Redesigning a minibinder against a ribosomal subunit interface protein

The target is a ribosomal subunit interface protein from Burkholderiaceae: MRRTISDWTFRIMVEIQFENLPQSDAIEAAVNRFVMRLEATLCETTRCRVSVAADASRPVSGGPFFVHIEVDTPEKDLVSDEVSDIDVCVALLNAFHDMQTRARAHMRNERVALSACDRTLAGYRPRA

The starting design is a 66-residue minibinder: PPRRRGELSAEERRRHRMNERVYRRAFELLDAARARGPLSEDEEFAFLREKMRELAREYRAEEAAQ

The predicted pose of the binder on its target:
Amino acid sequence: MRRTISDWTFRIMVEIQFENLPQSDAIEAAVNRFVMRLEATLCETTRCRVSVAADASRPVSGGPFFVHIEVDTPEKDLVSDEVSDIDVCVALLNAFHDMQTRARAHMRNERVALSACDRTLAGYRPRA
Amino acid sequence: PPRRRGELSAEERRRHRMNERVYRRAFELLDAARARGPLSEDEEFAFLREKMRELAREYRAEEAAQ
């Protein structure tokens, strides 16, 4: 197993696994940029795992490429669908778009749940 | 595994440079578009997808012409 831990992101641990292709600084930089968006959406995530794989039957440069993302939250793990594309840049983008969509839906559901809880707890007072 | 700074194959170096160019240019174009008006997050992803596809195709065509 190969891993690279980015030291740019102190609030979230980012792990990137490359399967059947060499490590790539460009891919790592792109992942970090997309994770910044996820962090802005997810208040309490601690870990993001990204798997980037080439087709074992083809040269690395020939594609297709497969991307899979898992993000830990206190309520549940968010898992992207596996995404493929002939261009690794697009596969990565699409996988993060899927994860961002899941992250927004997760946070919306959490806000709805909190609103229902507030209605039940009528009369509570937050402390200053 | 050991870091392979200068030991990437010629093909891997071209792919790395292409990916860097694609990402850099696509995000520059997105920033310019956002300056002209607000975009939702989904619109931003769609914009990036279109630009990355165009750029990747363009760079591959440049390589084939050499």

The site lies mainly on two target helices. Its middle is hydrophobic, formed by A30, F34, C89, L92, L93 and F96, with R37 and R104 at one edge and the acidic D85 and D87 at another. The binder covers it with two helices of its own, preceded by a loop.

All structures and binding effects here are inferred by computation, not observed in experiments. Each mutant is compared with the parent sequence, meaning the best design so far.

The first mutant, V22Y, enlarges a valine on the binder's first helix that rests against target C89. It is predicted to bind worse. The tyrosine still touches C89 and adds a hydrogen bond to target D87, but binder R60 loses its salt bridge to that aspartate. The large ring may crowd this edge.

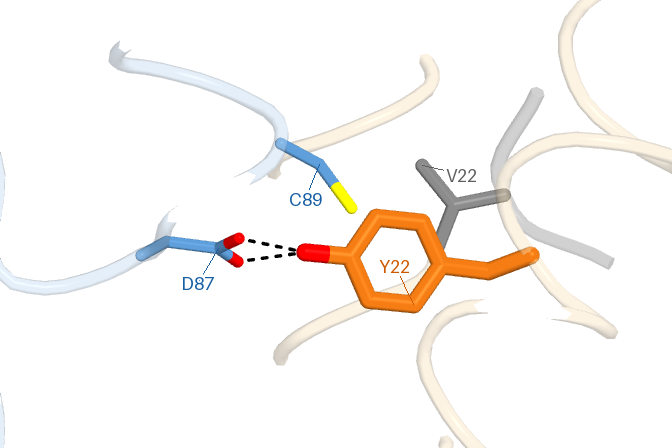
V22Y beside target D87 and C89, with the old side chain in gray, the new one in orange and target residues in blue. Throughout, dashed lines are the polar contacts of just the one model drawn; some don't hold up in repeat predictions, and the text doesn't count them.

M52H changes a methionine on the second helix that lies across target C89 and L93. This replacement is expected to hurt. Histidine reaches both, but binder V22 loses touch with C89, and binder F45 and R49 with L93. Despite new peripheral contacts, a rigid, polar ring probably fits the center less well than flexible methionine.

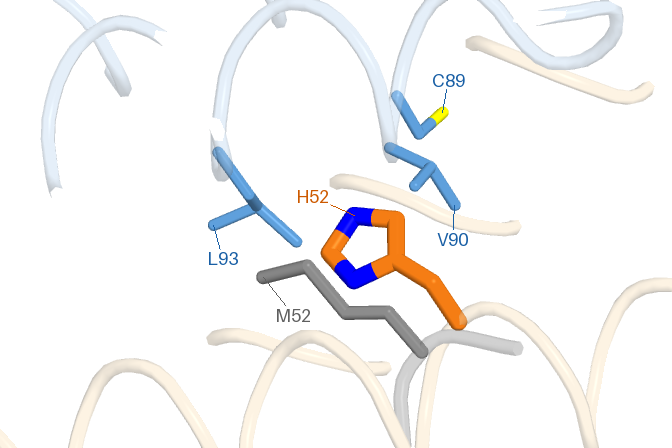
M52H with target C89, V90 and L93.

R60H, farther along the second helix, replaces the arginine paired with target D87. Predicted binding is about the same. Histidine makes no lasting contact, suggesting that the salt bridge contributes little, as is common when water competes for the charges.

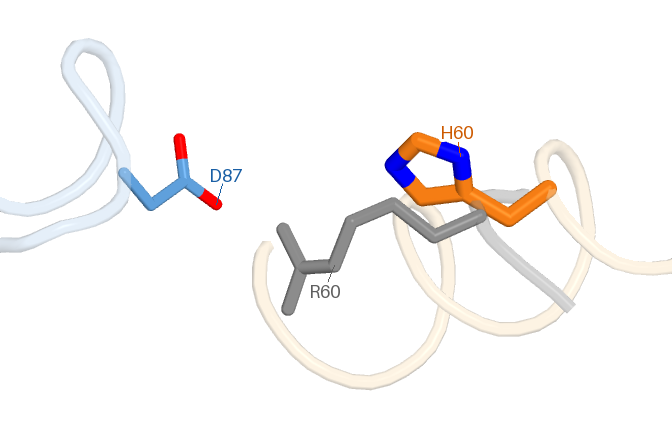
R60H near target D87.

R3D reverses a charge in the binder's opening loop, where the arginine has no steady partner on the target. Little change in affinity is expected. The aspartate finds no partner either, and a new hydrogen bond from binder R15 to the backbone of target P59 brings no evident benefit.

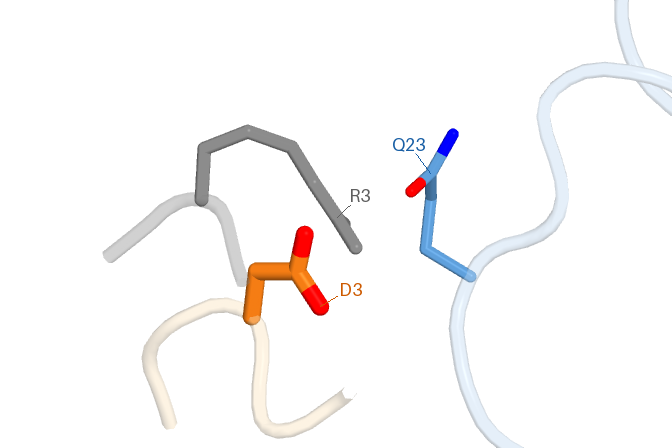
R3D near target Q23.

E12Q and F27L come together on the first helix, where E12 grazes target P22 and F27 leans on target R33 and F34. The pair is expected to reduce affinity. Q12 only brushes target N20, and L27 keeps R33 but loses F34, while binder N19 gains contact with target V88. Lost aromatic packing is a plausible cause, though neither replacement is tested alone.

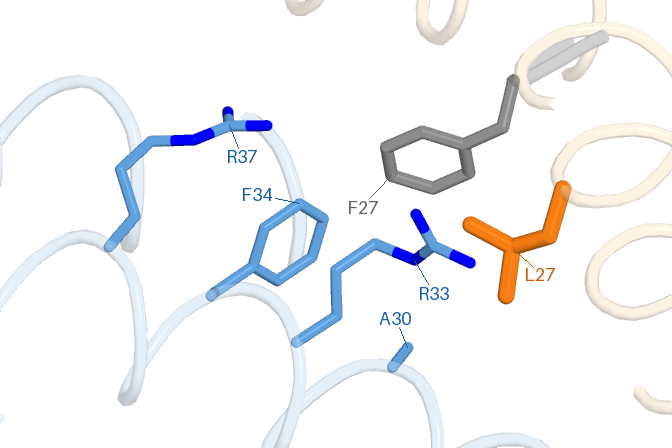
F27L with target A30, R33, F34 and R37.

L48I swaps a second-helix leucine touching target L93 for its isomer. The mutant is predicted to bind worse. Isoleucine still meets L93, so the contacts do not explain the result. Its branch close to the backbone may suit this helix less well.

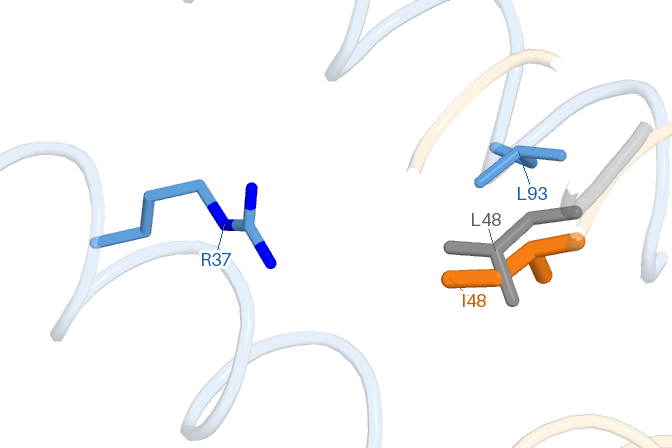
L48I with target R37 and L93.

E11S and R49I alter both helices. Binder E11 hydrogen-bonds to target S61, while R49 lies against target L93 and hydrogen-bonds to N94 and H97. Together, the replacements are expected to hurt. S11 merely skims target V60, and I49 keeps L93 but cannot make the polar bonds. These losses seem to outweigh new contacts from binder N19 and E20 to target V88 and S24, respectively.

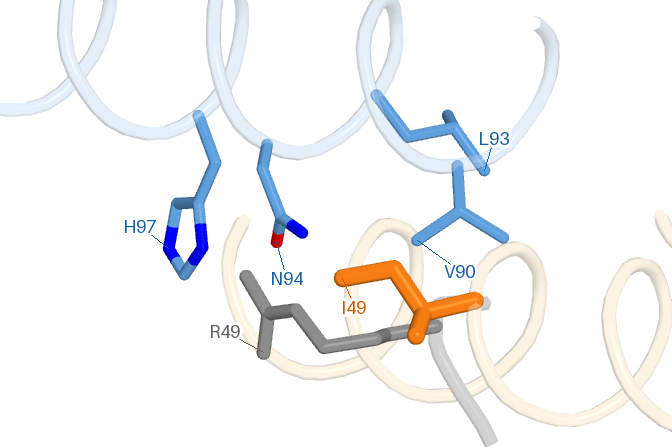
R49I with target V90, L93, N94 and H97.

R4M replaces a loop arginine that has no stable contact with the target. Predicted affinity holds level. Methionine is equally unengaged, apparently with no surface to bury itself against.

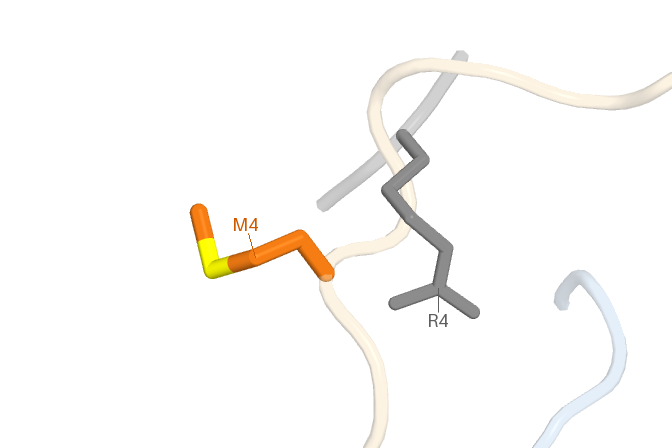
R4M, with the old binder laid onto the new pose and no target residue close enough to draw.

R49T changes only the second-helix arginine that reaches target L93, N94 and H97. It is expected to reduce affinity. Threonine makes just glancing contact with target V90, L93 and N94. Both substitutes tried here are short and branched, so the position likely benefits from arginine's long stem and hydrogen-bonding tip.

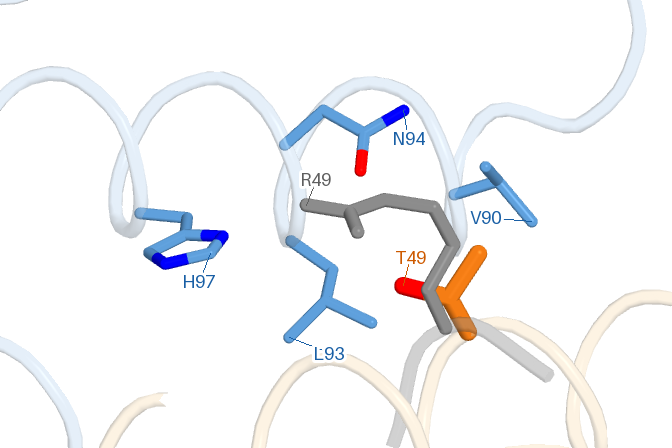
R49T with target V90, L93, N94 and H97.

E41T, early in the second helix, replaces a glutamate that hydrogen-bonds to target Q100 and forms a salt bridge with R104. The mutant is predicted to bind about as well as the parent sequence. Threonine still touches Q100 but loses both polar links, while binder R15 gains a hydrogen bond to the backbone of target V60. Binder D42 also pairs with R104, which may cushion the loss.

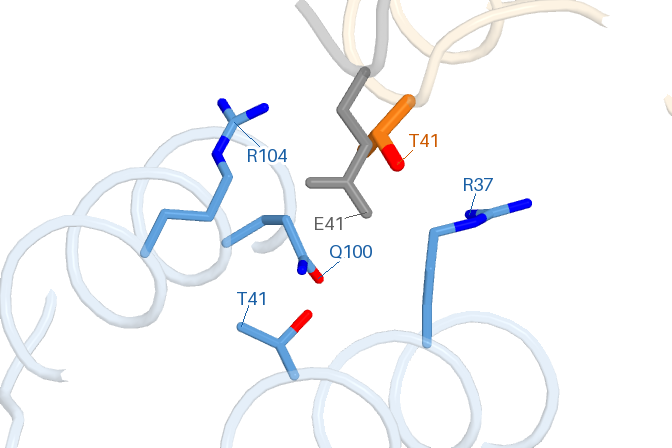
Binder E41T with the target's R37, T41, Q100 and R104.

R4N puts a small, neutral side chain in place of the unpartnered loop arginine. It is expected to make little difference. Asparagine, like methionine, forms no steady contact, so this position appears tolerant.

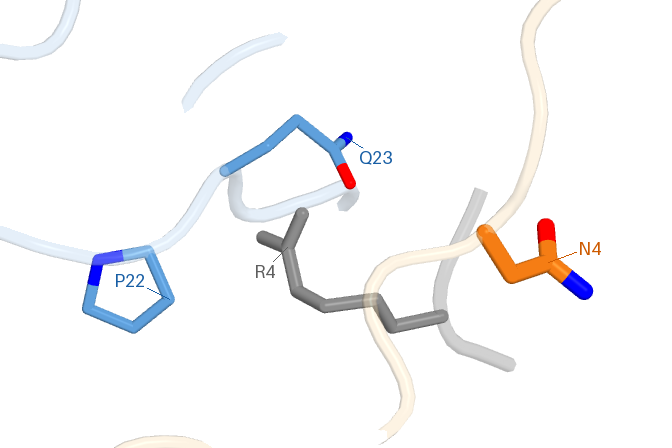
R4N near target P22 and Q23.

P1Y changes the binder's first residue, a proline with no lasting hold on the target. Again, predicted binding hardly moves. The tyrosine probably sits too far away for its ring to matter.

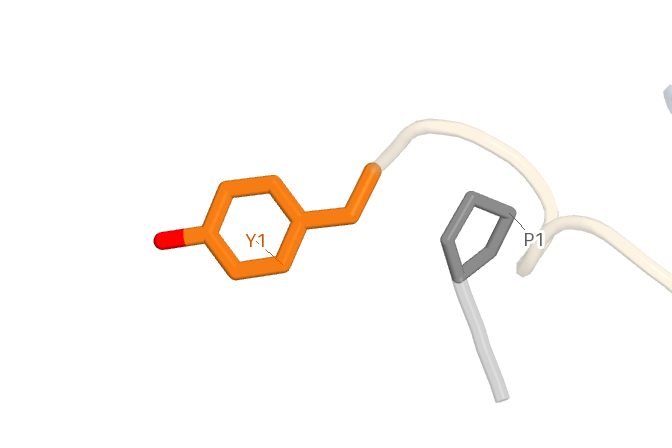
P1Y, with the old binder laid onto the new pose and no target residue within drawing range.

E11H and Y23F both fall on the first helix. E11 hydrogen-bonds to target S61, while Y23 sits against target A30, C89 and L92 and hydrogen-bonds to the C89 backbone. This mutant is predicted to bind better, and it replaces the starting design as the parent sequence.

H11 has no steady contact in this model, whereas F23 keeps the tyrosine's packing partners and adds target A26 and I27. Removing the hydroxyl may let the ring settle into the hydrophobic surface without the cost of burying a polar group. Since the replacements arrive together, neither can take sole credit.

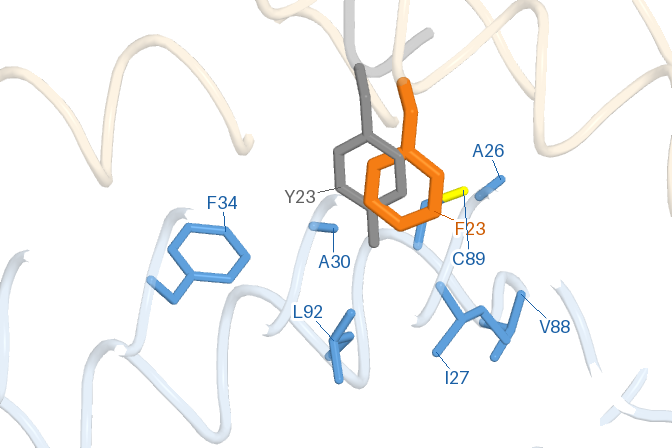
Y23F with target A26, I27, A30, F34, V88, C89 and L92.

H16E replaces a first-helix histidine that only brushes target S24 and D25. It is expected to enhance affinity, and it joins E11H and Y23F in the parent sequence.

The glutamate nestles against target S24, hydrogen-bonding to it and to the backbone of D25 and A26. These residues lie at the start of a target helix, where free backbone NH groups welcome a negative charge, so E16 probably acts as a helix cap. A close approach between the like charges of binder R34 and target R33 also disappears, which may contribute.

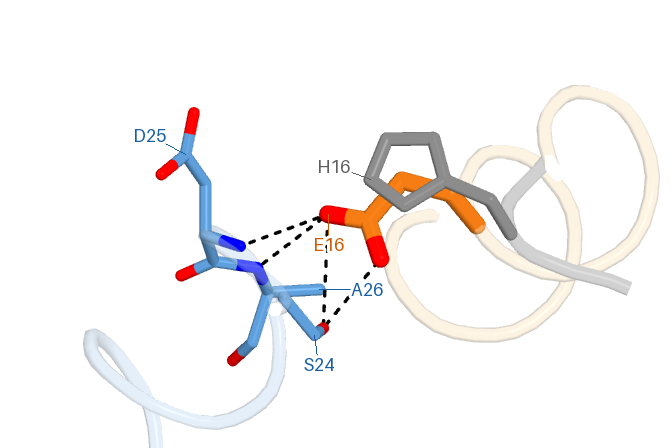
H16E with target S24, D25 and A26.

R3K and M52I combine a loop change with a central one. In the current parent sequence, R3 grazes target P22 and Q23, and M52 covers target C89 and L93. The prediction is for worse binding. K3 skims only Q23. I52 adds target V90, but binder F23 loses target A26 and I27, and binder A56 loses target D87. As with histidine, a different shape at position 52 may disturb packing elsewhere, although this mutant does not isolate that effect.

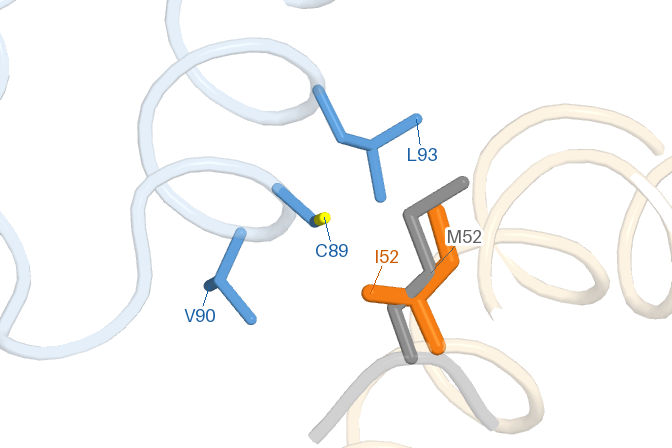
M52I with target C89, V90 and L93.

R60Y puts an aromatic ring in place of the arginine that pairs with target D87. Affinity is expected to stay much the same. Tyrosine finds no steady partner, and binder A56 also slips off D87, further suggesting that this edge contributes little.

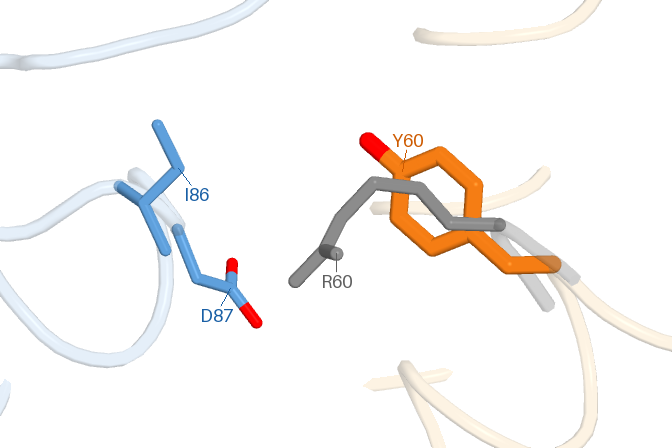
R60Y near target I86 and D87.

A56Q lengthens a second-helix alanine that touches target D87. It is expected neither to help nor to hurt. Glutamine rests on the same residue without adding a hydrogen bond, so the extra length apparently goes unused.

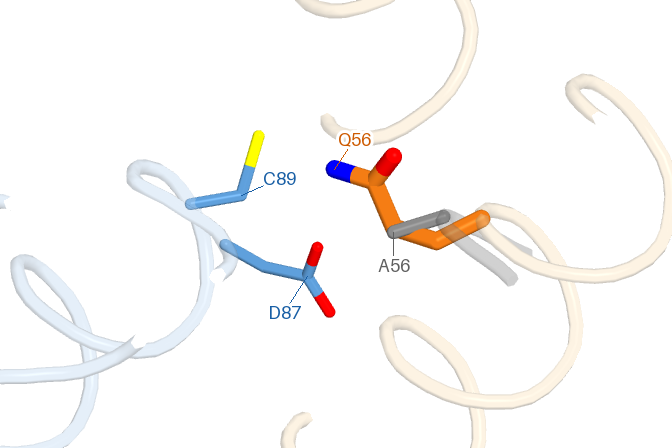
A56Q with target D87 and C89.

R3K next comes with H11E, which restores the original glutamate. R3 lightly touches target P22 and Q23, and H11, in the current parent sequence, hydrogen-bonds to the backbone of target V60. Predicted binding is essentially unchanged. K3 settles against P22, binder E11 grazes target S61, and binder R15 gains S61 as A56 loses target D87. Unless these replacements offset each other, the result points to Y23F as the source of the earlier gain and M52I as the source of the earlier loss.

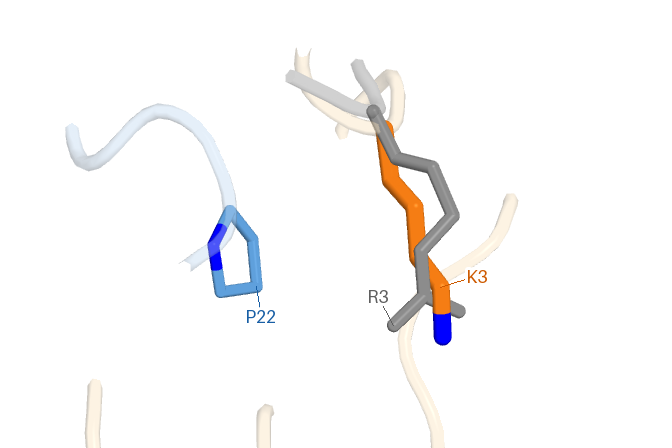
R3K beside target P22.

P2A replaces a loop proline lying against target F18. The mutant is predicted to bind about equally well. Alanine only skims target F18 and Q23, suggesting that the proline's contact is dispensable.

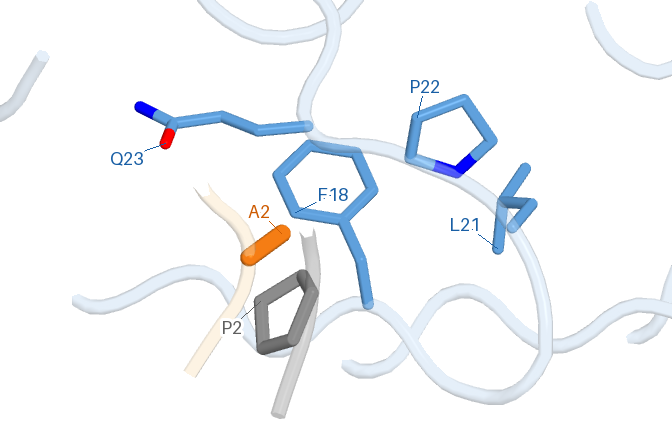
P2A with target F18, L21, P22 and Q23.

The best design overall carries E11H, H16E and Y23F. It has a confidently modelled interface and is predicted to bind far better than the start: PPRRRGELSAHERRRERMNERVFRRAFELLDAARARGPLSEDEEFAFLREKMRELAREYRAEEAAQ

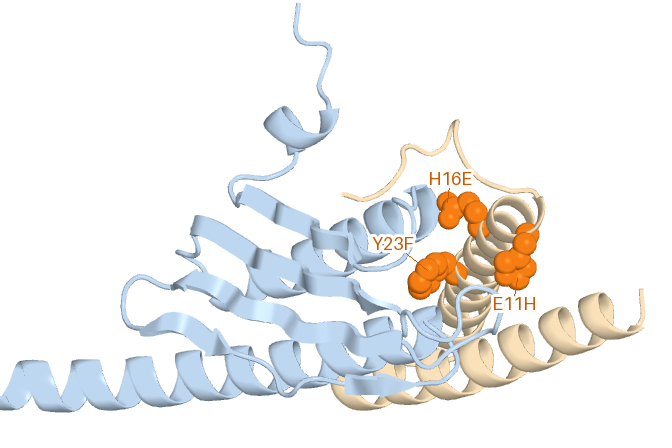
The final complex, with the target in pale blue, the binder in pale orange and side chains that differ from the start as orange spheres.

For this target, the predictions favor a closely fitted hydrophobic center. On the binder, that means phenylalanine at 23 against target A26, I27, A30, C89 and L92, leucine at 48 against L93, and methionine at 52 across C89 and L93. An aromatic ring at binder position 27 probably helps cover target F34. Binder F45 also makes broad contact, though it is never varied.

Around that center, they favor polar side chains with enough reach: glutamate at binder position 16 to cap the target helix at D25 and A26, and arginine at 49 to lie along target L93. The arginine's hydrogen bonds are absent from the final model, so its length may matter more than its tip. The binder's first four residues, positions 11 and 56, and the salt bridges from E41 and R60 appear more forgiving. The changes to avoid, by these predictions, are a bulky ring at binder position 22, histidine at 52, and side chains that branch near the backbone at 48, 49 and probably 52.